Questions and answers on a minibinder for a four-helix bundle protein

The target is a four-helix bundle protein from the PVC group of bacteria, and the chain shown may be only one domain of it. Target sequence: MDLAQLVYQLTNTFPVDERFTLTSQLRRCATSIPSNIAEGQGRYSQPDFKRFLSIAHGSVRELETQILLAERLGYLEDQAVKQSLDLAAEAGRLIRGLANSIKTA

The site on the target is mostly helical. Its middle is nonpolar, with Leu3, Ile33, Pro34, Ile37, Phe49, Ala91, Leu94 and Leu98. Around this lie polar and charged residues, among them Gln41, Tyr44, Gln46, Glu90, Arg93 and Arg96, and the chain's first residues, Met1 and Asp2, sit at one edge.

The binder is a 91-residue minibinder made of helices. In the starting design, helix 1 offers Trp20, Met24 and Val28 to the target, helix 2 offers Lys38, and helix 4 offers Leu79, Phe80, Ile83 and Ala86. Starting design: MSEEERRRRRLEELRERLEWKVNMVRGVIKEEADDPRKVRLQERYIRILEDALARPDIDVEALRREISAFSKEMRSYGLFGAIFLAALGRV

Structure prediction before any mutation:
Amino acid sequence: MDLAQLVYQLTNTFPVDERFTLTSQLRRCATSIPSNIAEGQGRYSQPDFKRFLSIAHGSVRELETQILLAERLGYLEDQAVKQSLDLAAEAGRLIRGLANSIKTA
Amino acid sequence: MSEEERRRRRLEELRERLEWKVNMVRGVIKEEADDPRKVRLQERYIRILEDALARPDIDVEALRREISAFSKEMRSYGLFGAIFLAALGRV
Repeated sequence: MDLAQLVYQLTNTFPVDERFTLTSQLRRCATSIPSNIAEGQGRYSQPDFKRFLSIAHGSVRELETQILLAERLGYLEDQAVKQSLDLAAEAGRLIRGLANSIKTA
Repeated sequence: MSEEERRRRRLEELRERLEWKVNMVRGVIKEEADDPRKVRLQERYIRILEDALARPDIDVEALRREISAFSKEMRSYGLFGAIFLAALGRV
């Protein structure tokens, strides 16, 4: 997974004392996005799937917030922030497209 | 329930799931239409599913092989590919 791979690459440069907090939070958010979508997909229920898509979208927004925090703390350079936020925005649009295709009864 | 009736029900459920997947990808294209390479790949996914839907019986193993080959290319699109395959890669 390229976002998870990118997050792992970027957080490897974080100070050692952040490995148990911010690094862990960023990595958790990045891996939870496809995990929630896969769980929802197996349900054969469009309302349930839409709910899991909402959870996954929340993880994208949390990831964006944590990227901005890492920038403010000086752990990420401007180019890495832009790259990460562009990938997160792309993920958000994909999730929205999936969700908007689902009729609610 | 007879064996024939169970087989028919499983086929109908599969067809409904494939139709839902086609509709979802069309929604994704609407949101992401500004990257023609992704759109072409998504349209290929639609064609794979619609070809299967056009048949009176669906060869699930052949469908899975086609989706597997498609999945290798989709993984090159990073998180987009990972999310797409998490939502749509299993048939």

The structures are modelled, and each effect comes from comparing how a structure prediction model rates the interfaces, so nothing here is measured.

Q: Ala87 sits on the binder's helix 4, in light contact with the target's Ile37, Gln41, Phe49 and Leu98. Arg90, in the loop after it, has no lasting contact. What does p.Ala87Glu + p.Arg90Tyr do?

A: The pair is predicted to be deleterious, so the starting design remains the best design so far. The model does not place either new side chain with confidence. Glu87 probably brings bulk and charge to a tight, largely nonpolar spot, but the two substitutions cannot be judged separately.

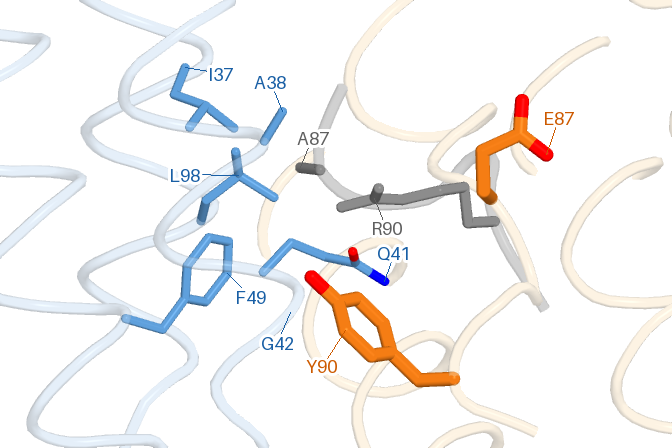
p.Ala87Glu + p.Arg90Tyr laid onto the earlier design's pose, with old side chains gray, new ones orange and the target's Ile37, Gln41, Phe49 and Leu98 blue. The close-ups each come from a single predicted structure, whose polar contacts are dashed; the text goes by what most predictions agree on, which may be fewer bonds.

Q: What if the same Ala87, lightly touching the target's Ile37, Gln41, Phe49 and Leu98, takes a long nonpolar side chain, p.Ala87Met?

A: The predicted effect is strongly negative, and the substitution is not kept. No reliable position emerges for Met87. Since methionine is nonpolar, size is the likelier problem here: the space that suits alanine may be too small for it.

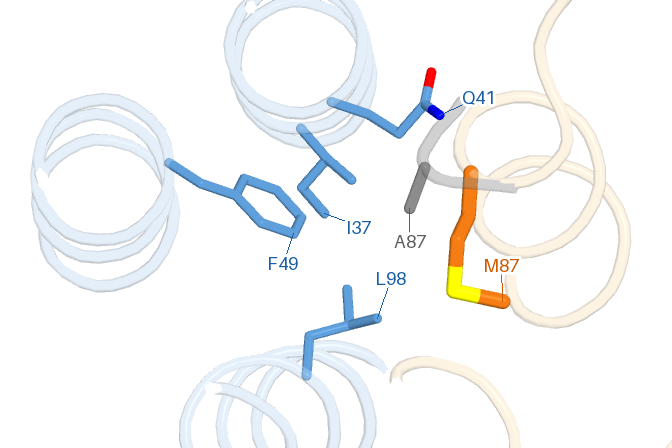
p.Ala87Met beside the target's Ile37, Gln41, Phe49 and Leu98.

Q: And an aromatic ring at that position, p.Ala87His, in place of alanine's light contacts with the same four target residues?

A: This design ranks worse, and the best design so far is unchanged. The placement of His87 is too uncertain to read contacts from. Histidine is also much larger than alanine, so crowding is again a reasonable inference.

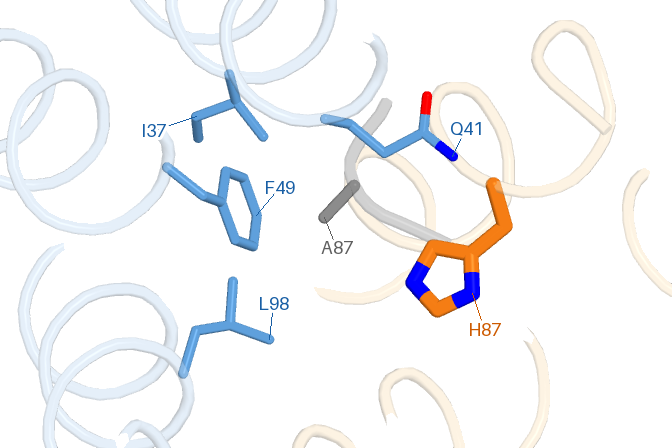
p.Ala87His laid onto the earlier design's pose, near the target's Ile37, Gln41, Phe49 and Leu98.

Q: Tyr77, at the end of the binder's helix 3, has no lasting contact with the target, while Leu79, on helix 4, rests against the target's Leu3 and Ala91. What follows from p.Tyr77Phe + p.Leu79Pro?

A: The pair is predicted to be neutral and is not carried forward. Phe77 just grazes the target's Glu90, Pro79 lies against Leu3 and Leu87, and the binder's Met24 gains contact with Ile102. Proline is nonpolar too, which may be why contact with Leu3 survives.

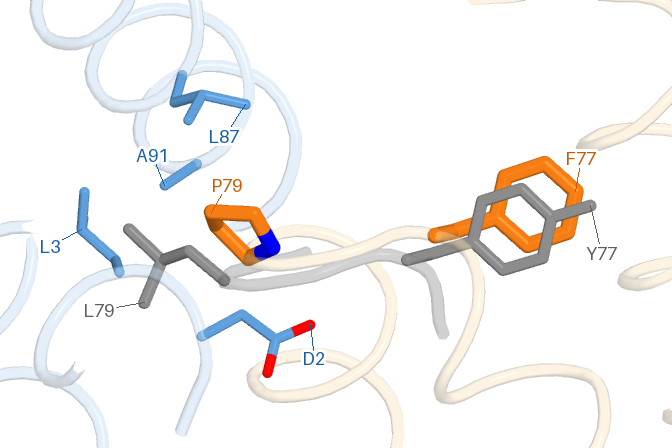
p.Tyr77Phe + p.Leu79Pro with the target's Asp2, Leu3, Leu87 and Ala91.

Q: Glu13 lies on the binder's helix 1 and has no lasting contact with the target. Does reversing its charge matter, p.Glu13Lys?

A: The change is computed to be neutral, and the best design so far stays in place. Lys13 does not settle against the target either, though the binder's Ala87 now rests against Phe49. With no steady partner at position 13, the new charge probably has little to act on.

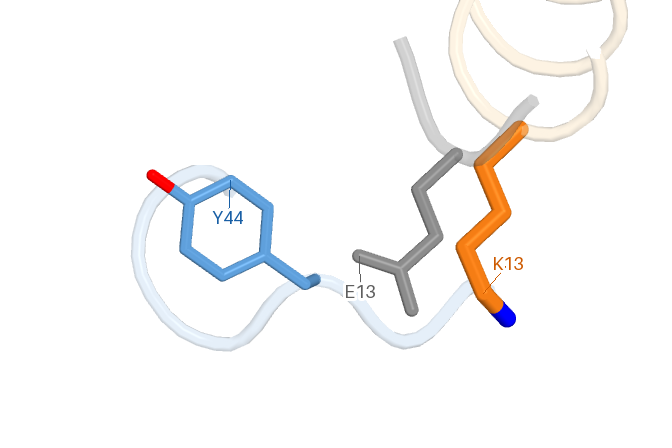
p.Glu13Lys, with the target's Tyr44 drawn.

Q: Gly78, in the loop before the binder's helix 4, lightly touches the target's Asp2. Ile83, on that helix, is buried against Ile33, Ile37, Ala91, Leu94 and Ile95. What does p.Gly78Ser + p.Ile83Val do?

A: Together they are predicted to be harmful, and neither is kept. The model is unsure where both new side chains go, so the contacts do not explain the result. Nor can the loss be assigned to one substitution.

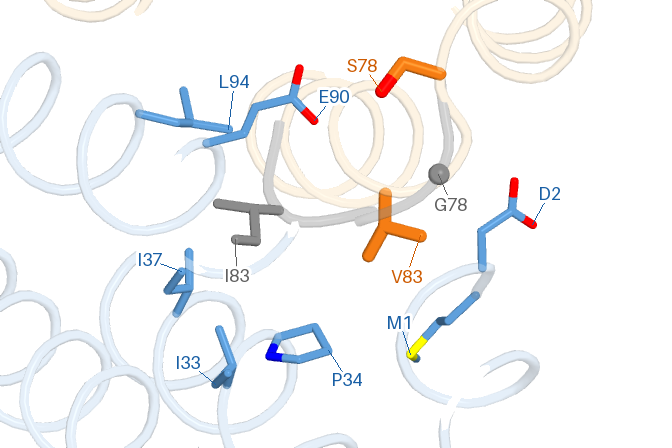
p.Gly78Ser + p.Ile83Val laid onto the earlier design's pose, near the target's Asp2, Ile33, Ile37 and Leu94.

Q: Could a polar side chain at position 87 reach a partner that alanine, with its light touch on Ile37, Gln41, Phe49 and Leu98, cannot? The substitution is p.Ala87Asn.

A: It does, yet the design ranks worse and is set aside. Asn87 rests against the target's Gln41 and hydrogen-bonds with it. Elsewhere the binder's Trp20 gains Ser45, Lys21 gains a hydrogen bond to Tyr44, and Glu31 gains Arg93. Ile83, however, loses Ile33, Ala91 and Ile95, and that lost nonpolar contact may outweigh the gains.

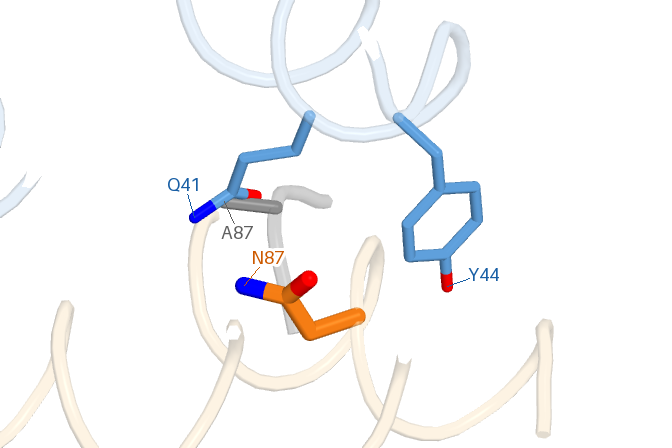
p.Ala87Asn with the old binder laid onto the new pose, near the target's Gln41 and Tyr44.

Q: Lys38, on the binder's helix 2, forms a salt bridge with the target's Glu90. What happens when the charge is replaced by a nonpolar side chain, p.Lys38Leu?

A: The predicted effect is strongly negative, so Lys38 stays. Leu38 has no dependable position in the model. Leucine cannot pair with the negative charge of Glu90, which is the likely reason.

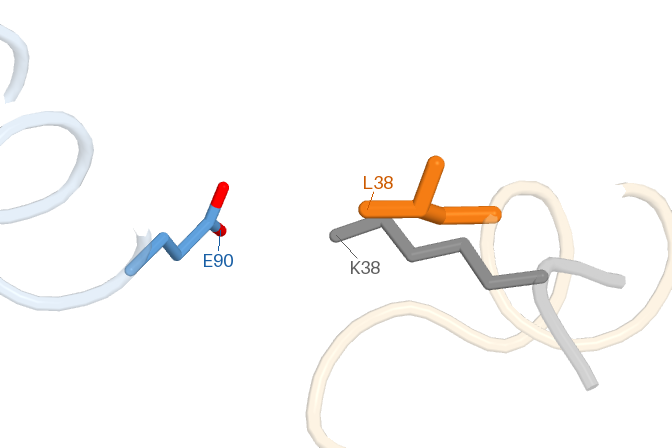
p.Lys38Leu beside the target's Glu90.

Q: What if Lys38 instead becomes polar but uncharged, while Leu79, which rests against the target's Leu3 and Ala91, becomes aromatic: p.Lys38Asn + p.Leu79Tyr?

A: The combination is computed to be unfavorable and is dropped. Neither Asn38 nor Tyr79 is placed with confidence. Losing the positive charge opposite Glu90 probably contributes, but the share of Tyr79 is unknown.

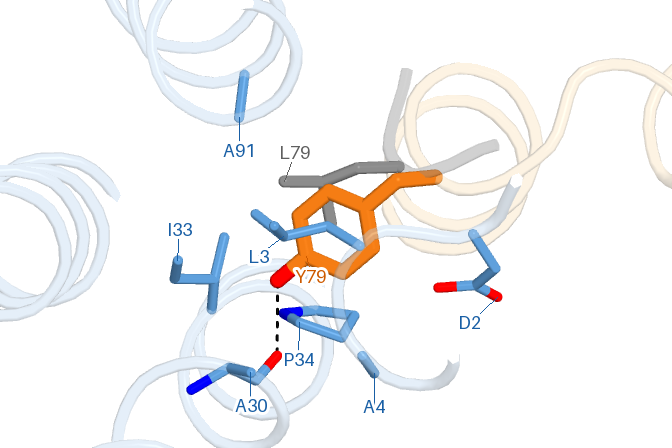
The p.Leu79Tyr part of this design, with the target's Leu3, Ile33, Pro34 and Ala91.

Q: Arg90, in the binder's final loop, has no lasting contact with the target. Is a different positive side chain, p.Arg90Lys, any different?

A: Hardly: the substitution is predicted to be harmless but no improvement, and it is not adopted. Lys90 also finds no stable partner. The charge is preserved, which fits the lack of change.

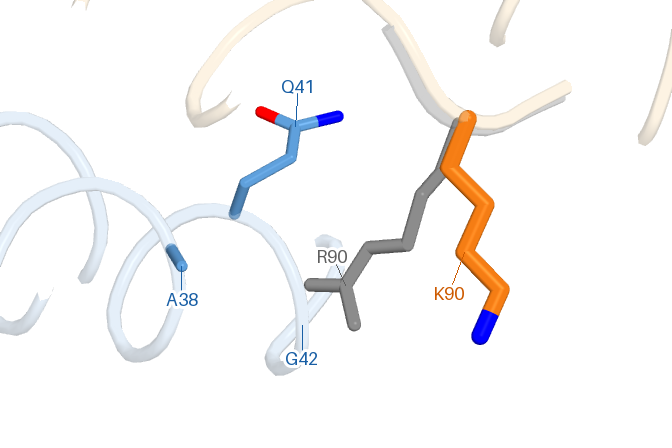
p.Arg90Lys near the target's Ala38, Gln41 and Gly42.

Q: Ile83, on the binder's helix 4, is surrounded by the target's Ile33, Ile37, Ala91, Leu94 and Ile95. What does a polar residue do there, p.Ile83Asn?

A: The design ranks better and becomes the best design so far. Asn83 touches only Pro34 and Ile37. The binder's Met24 gains Gln41, and the backbones of Ala82 and Arg90 form hydrogen bonds to Asp2 and Tyr44. Against that, Val28 loses Gly97, Glu32 loses its salt bridge with Arg93, and Leu79 loses Leu3. The new hydrogen bonds may help, but the contacts do not fully explain the gain.

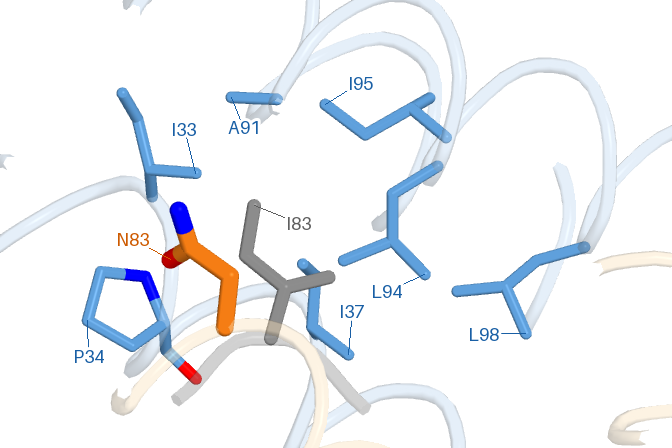
p.Ile83Asn with the target's Ile33, Pro34, Ile37, Ala91 and Leu94.

Q: With Asn83 now in place, Lys21 on the binder's helix 1 lightly touches the target's Gln41 and Tyr44. What does p.Lys21Tyr bring?

A: It is predicted to be strongly deleterious, and Lys21 is retained. Where Tyr21 would sit is unclear. A rigid aromatic ring may fit poorly where a flexible chain made only light contact, though no contact confirms this.

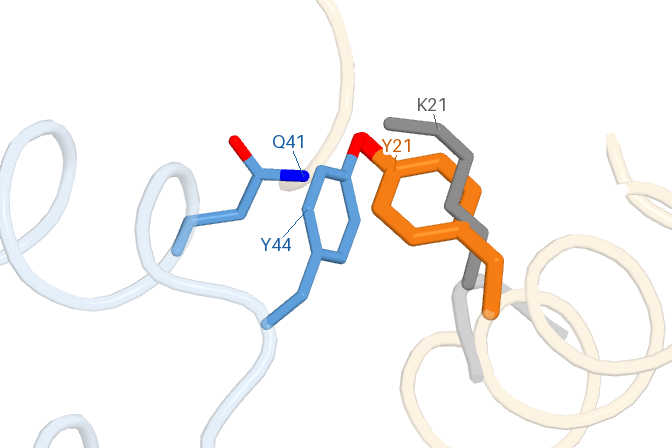
p.Lys21Tyr laid onto the earlier design's pose, near the target's Gln41 and Tyr44.

Q: Met24, on the binder's helix 1, rests against the target's Gln41, Phe49 and Leu98, while Leu79 on helix 4 has lost its steady contacts. What does p.Met24Trp + p.Leu79Thr do?

A: The predicted effect is positive, and both substitutions enter the best design so far. Trp24 covers Gln41, Gln46, Phe49, Leu98 and Ile102 and hydrogen-bonds with Gln46. The Thr79 side chain hydrogen-bonds to Asp2 and to the backbone of Met1 and Leu3, and touches Asp2 and Leu3. The binder's Glu32 regains Arg93, and Phe80 meets Glu90 and Leu94. Trp20 loses Phe49, and Ala82 loses Pro34 and its backbone hydrogen bond to Asp2. A large aromatic and a small polar residue each seem to find partners, but their shares cannot be separated.

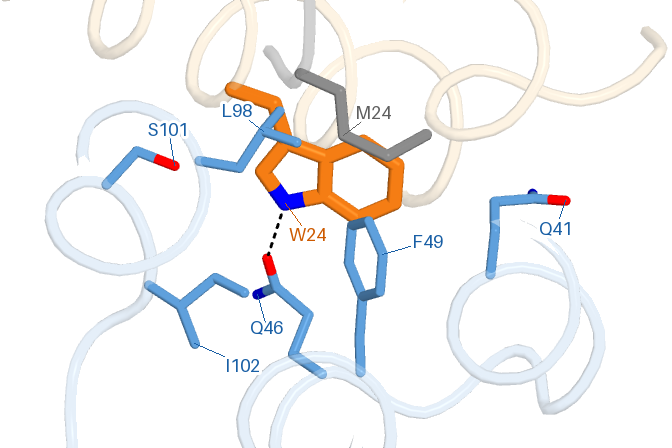
The p.Met24Trp part of this design, with the target's Gln41, Gln46, Phe49, Leu98 and Ile102.

Q: Asn83 on the binder's helix 4 now touches the target's Ile37 and Leu94. With Trp24 and Thr79 present, what does returning to the original residue do, p.Asn83Ile?

A: The substitution is computed to be highly favorable, and it gives a new best design so far. Ile83 lies against Ile37, Ala91 and Leu94. The binder's Trp20 gains Ser45, Glu32 gains Leu94 and Thr79 gains Ala91, whereas Trp24 loses its packing on Gln46 and Leu98, and Thr79 its contact with Asp2. A nonpolar side chain suits these nonpolar neighbors, although asparagine ranked better before Trp24 and Thr79 arrived, so the surroundings appear to matter.

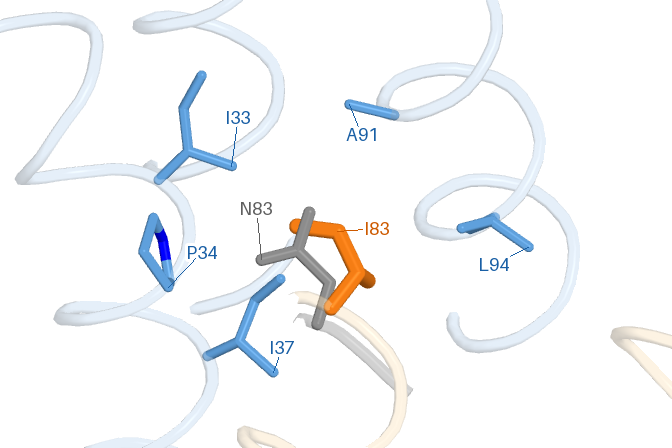
p.Asn83Ile with the target's Ile33, Pro34, Ile37, Ala91 and Leu94.

Q: Glu12 on the binder's helix 1 and Gln42 on helix 2 have no lasting contact with the target. Is p.Glu12Arg + p.Gln42Ser therefore of no consequence?

A: No, the pair is predicted to be very harmful and is rejected. Arg12 and Ser42 remain without steady target contact, and Trp24 even gains Leu98. The contacts do not explain the drop, and either substitution could be responsible.

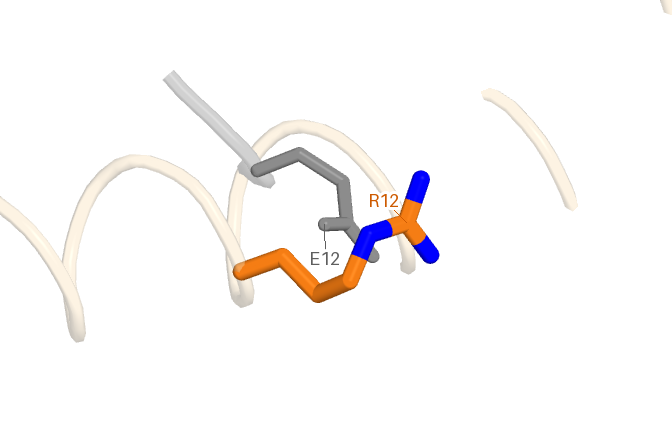
p.Glu12Arg, with no target residue close enough to be drawn.

Q: Arg90, in the binder's final loop, now lightly touches the target's Gln41. What does p.Arg90Pro change?

A: This design ranks far worse, and Arg90 is kept. Pro90 still grazes Gln41, but the binder's Trp24 loses Gln41 and its hydrogen bond to Gln46 while gaining Leu98, and Glu31 loses Arg96. The weakened hold of Trp24 on polar neighbors may account for part of the loss.

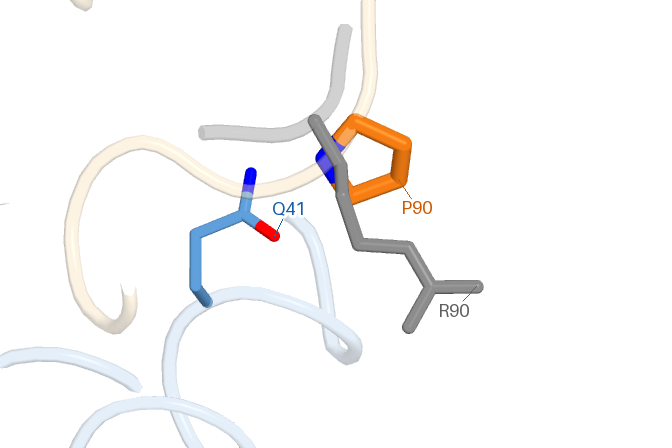
p.Arg90Pro beside the target's Gln41.

Q: Arg55 lies in a loop of the binder with no lasting contact with the target. Can its charge be removed, p.Arg55Gln?

A: The predicted effect is negative, so the best design so far keeps Arg55. Gln55 makes no steady contact either. The binder's Val28 gains Gly97 and Glu32 loses Leu94, small shifts that do not explain the result.

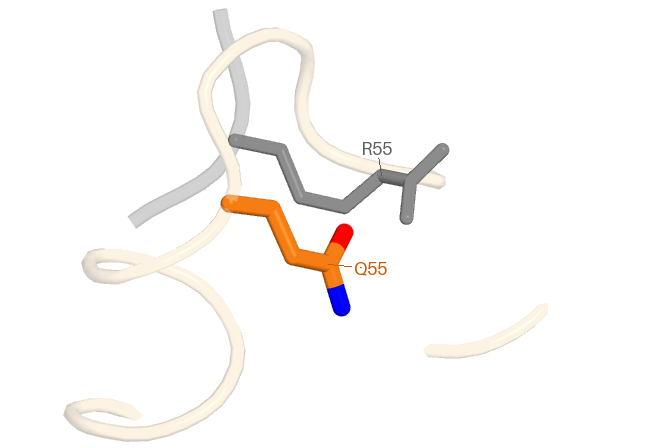
p.Arg55Gln, with no target residue close enough to be drawn.

Q: Leu11, on the binder's helix 1, has no lasting contact with the target, and Ala82, on helix 4, lightly touches Asp2. What comes of p.Leu11Asn + p.Ala82Met?

A: The pair is predicted to be severely deleterious and goes no further. Asn11 stays without contact, and Met82 still only brushes Asp2. The binder's Trp24 gains Leu98, with a hydrogen bond to its backbone, and Ser101, but loses Gln41, while Trp20 loses Tyr44 and Ser45. The bulk of Met82 may disturb the fit, but Asn11 could be at fault too.

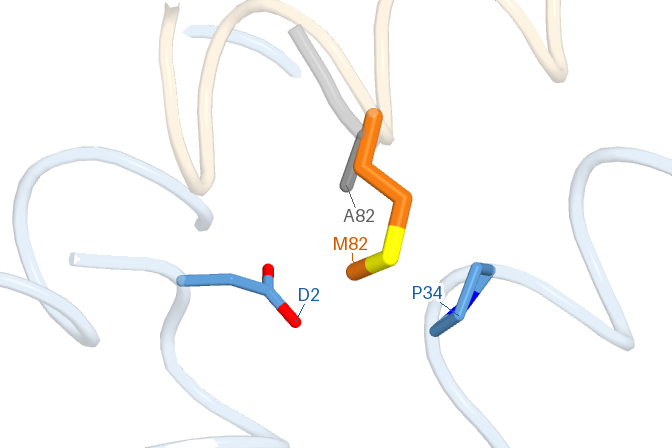
The p.Ala82Met part of this design, with the target's Asp2 and Pro34.

Q: What if the same change at Ala82, which lightly touches the target's Asp2, is joined to the one at contact-free Arg55: p.Arg55Gln + p.Ala82Met?

A: The design again ranks far worse and is not carried forward. Gln55 has no steady contact, and Met82 has only its slight one with Asp2. Trp24 shifts to Leu98 and Ser101 as before, Trp20 loses Tyr44 and Ser45, and Arg17 loses Tyr44. Gln55 alone ranks worse by a smaller margin, so Met82 probably adds to the cost.

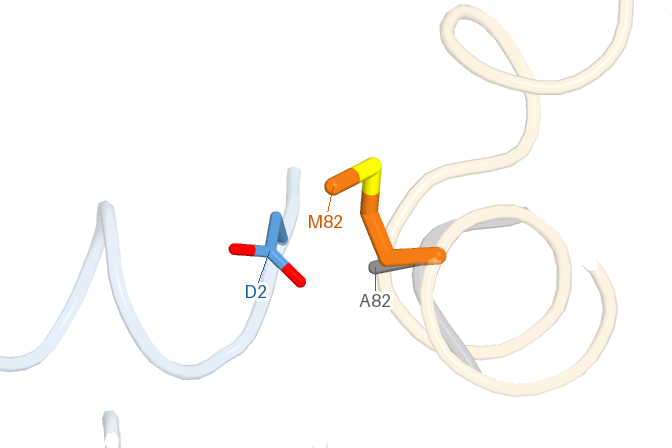
The p.Ala82Met part of this design, with the target's Asp2.

Q: Which design is the best overall?

A: It is the one with p.Met24Trp + p.Leu79Thr and the original Ile83, and it is predicted to be far better than the starting design. Final design: MSEEERRRRRLEELRERLEWKVNWVRGVIKEEADDPRKVRLQERYIRILEDALARPDIDVEALRREISAFSKEMRSYGTFGAIFLAALGRV

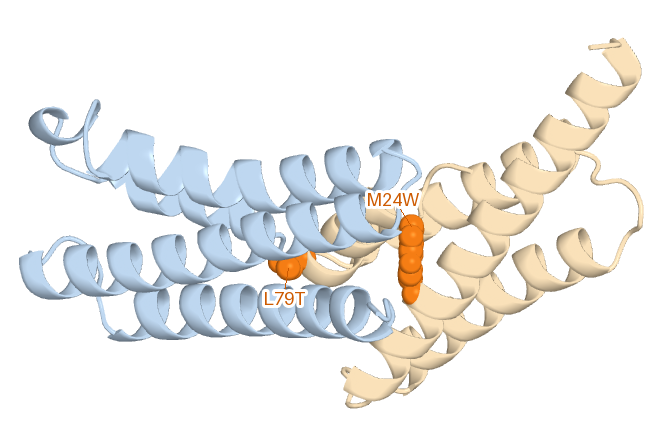
The whole final complex, target pale blue and binder pale orange, with the side chains that differ from the start as orange spheres.

Q: What does this target want from a binder?

A: The predictions favor a nonpolar core with charges and hydrogen bonds around it. On helix 4, position 83 favors isoleucine against Ile37, Ala91 and Leu94 once Trp24 and Thr79 are present, though asparagine ranked better without them. Position 87 favors small alanine: every larger residue tried there ranks worse, one of them in a pair. Position 82 also seems to favor alanine, although methionine was tried only in pairs.

On helix 1, position 24 appears to suit a large aromatic that can also hydrogen-bond with Gln46, and position 79 on helix 4 a small polar residue near the start of the target chain, but these two arrived together. Position 38 favors a positive charge facing Glu90, and position 21 favors lysine over tyrosine. Trp20, Phe80 and Ala86 also touch the target in the final model, but no substitution tests them.

The things to avoid are bulk at position 87, loss of the charge at position 38 and proline at position 90, where lysine is harmless. Residues without target contact also deserve care: position 13 tolerates a change, but removing Arg55 is predicted to be harmful for reasons the contacts do not show.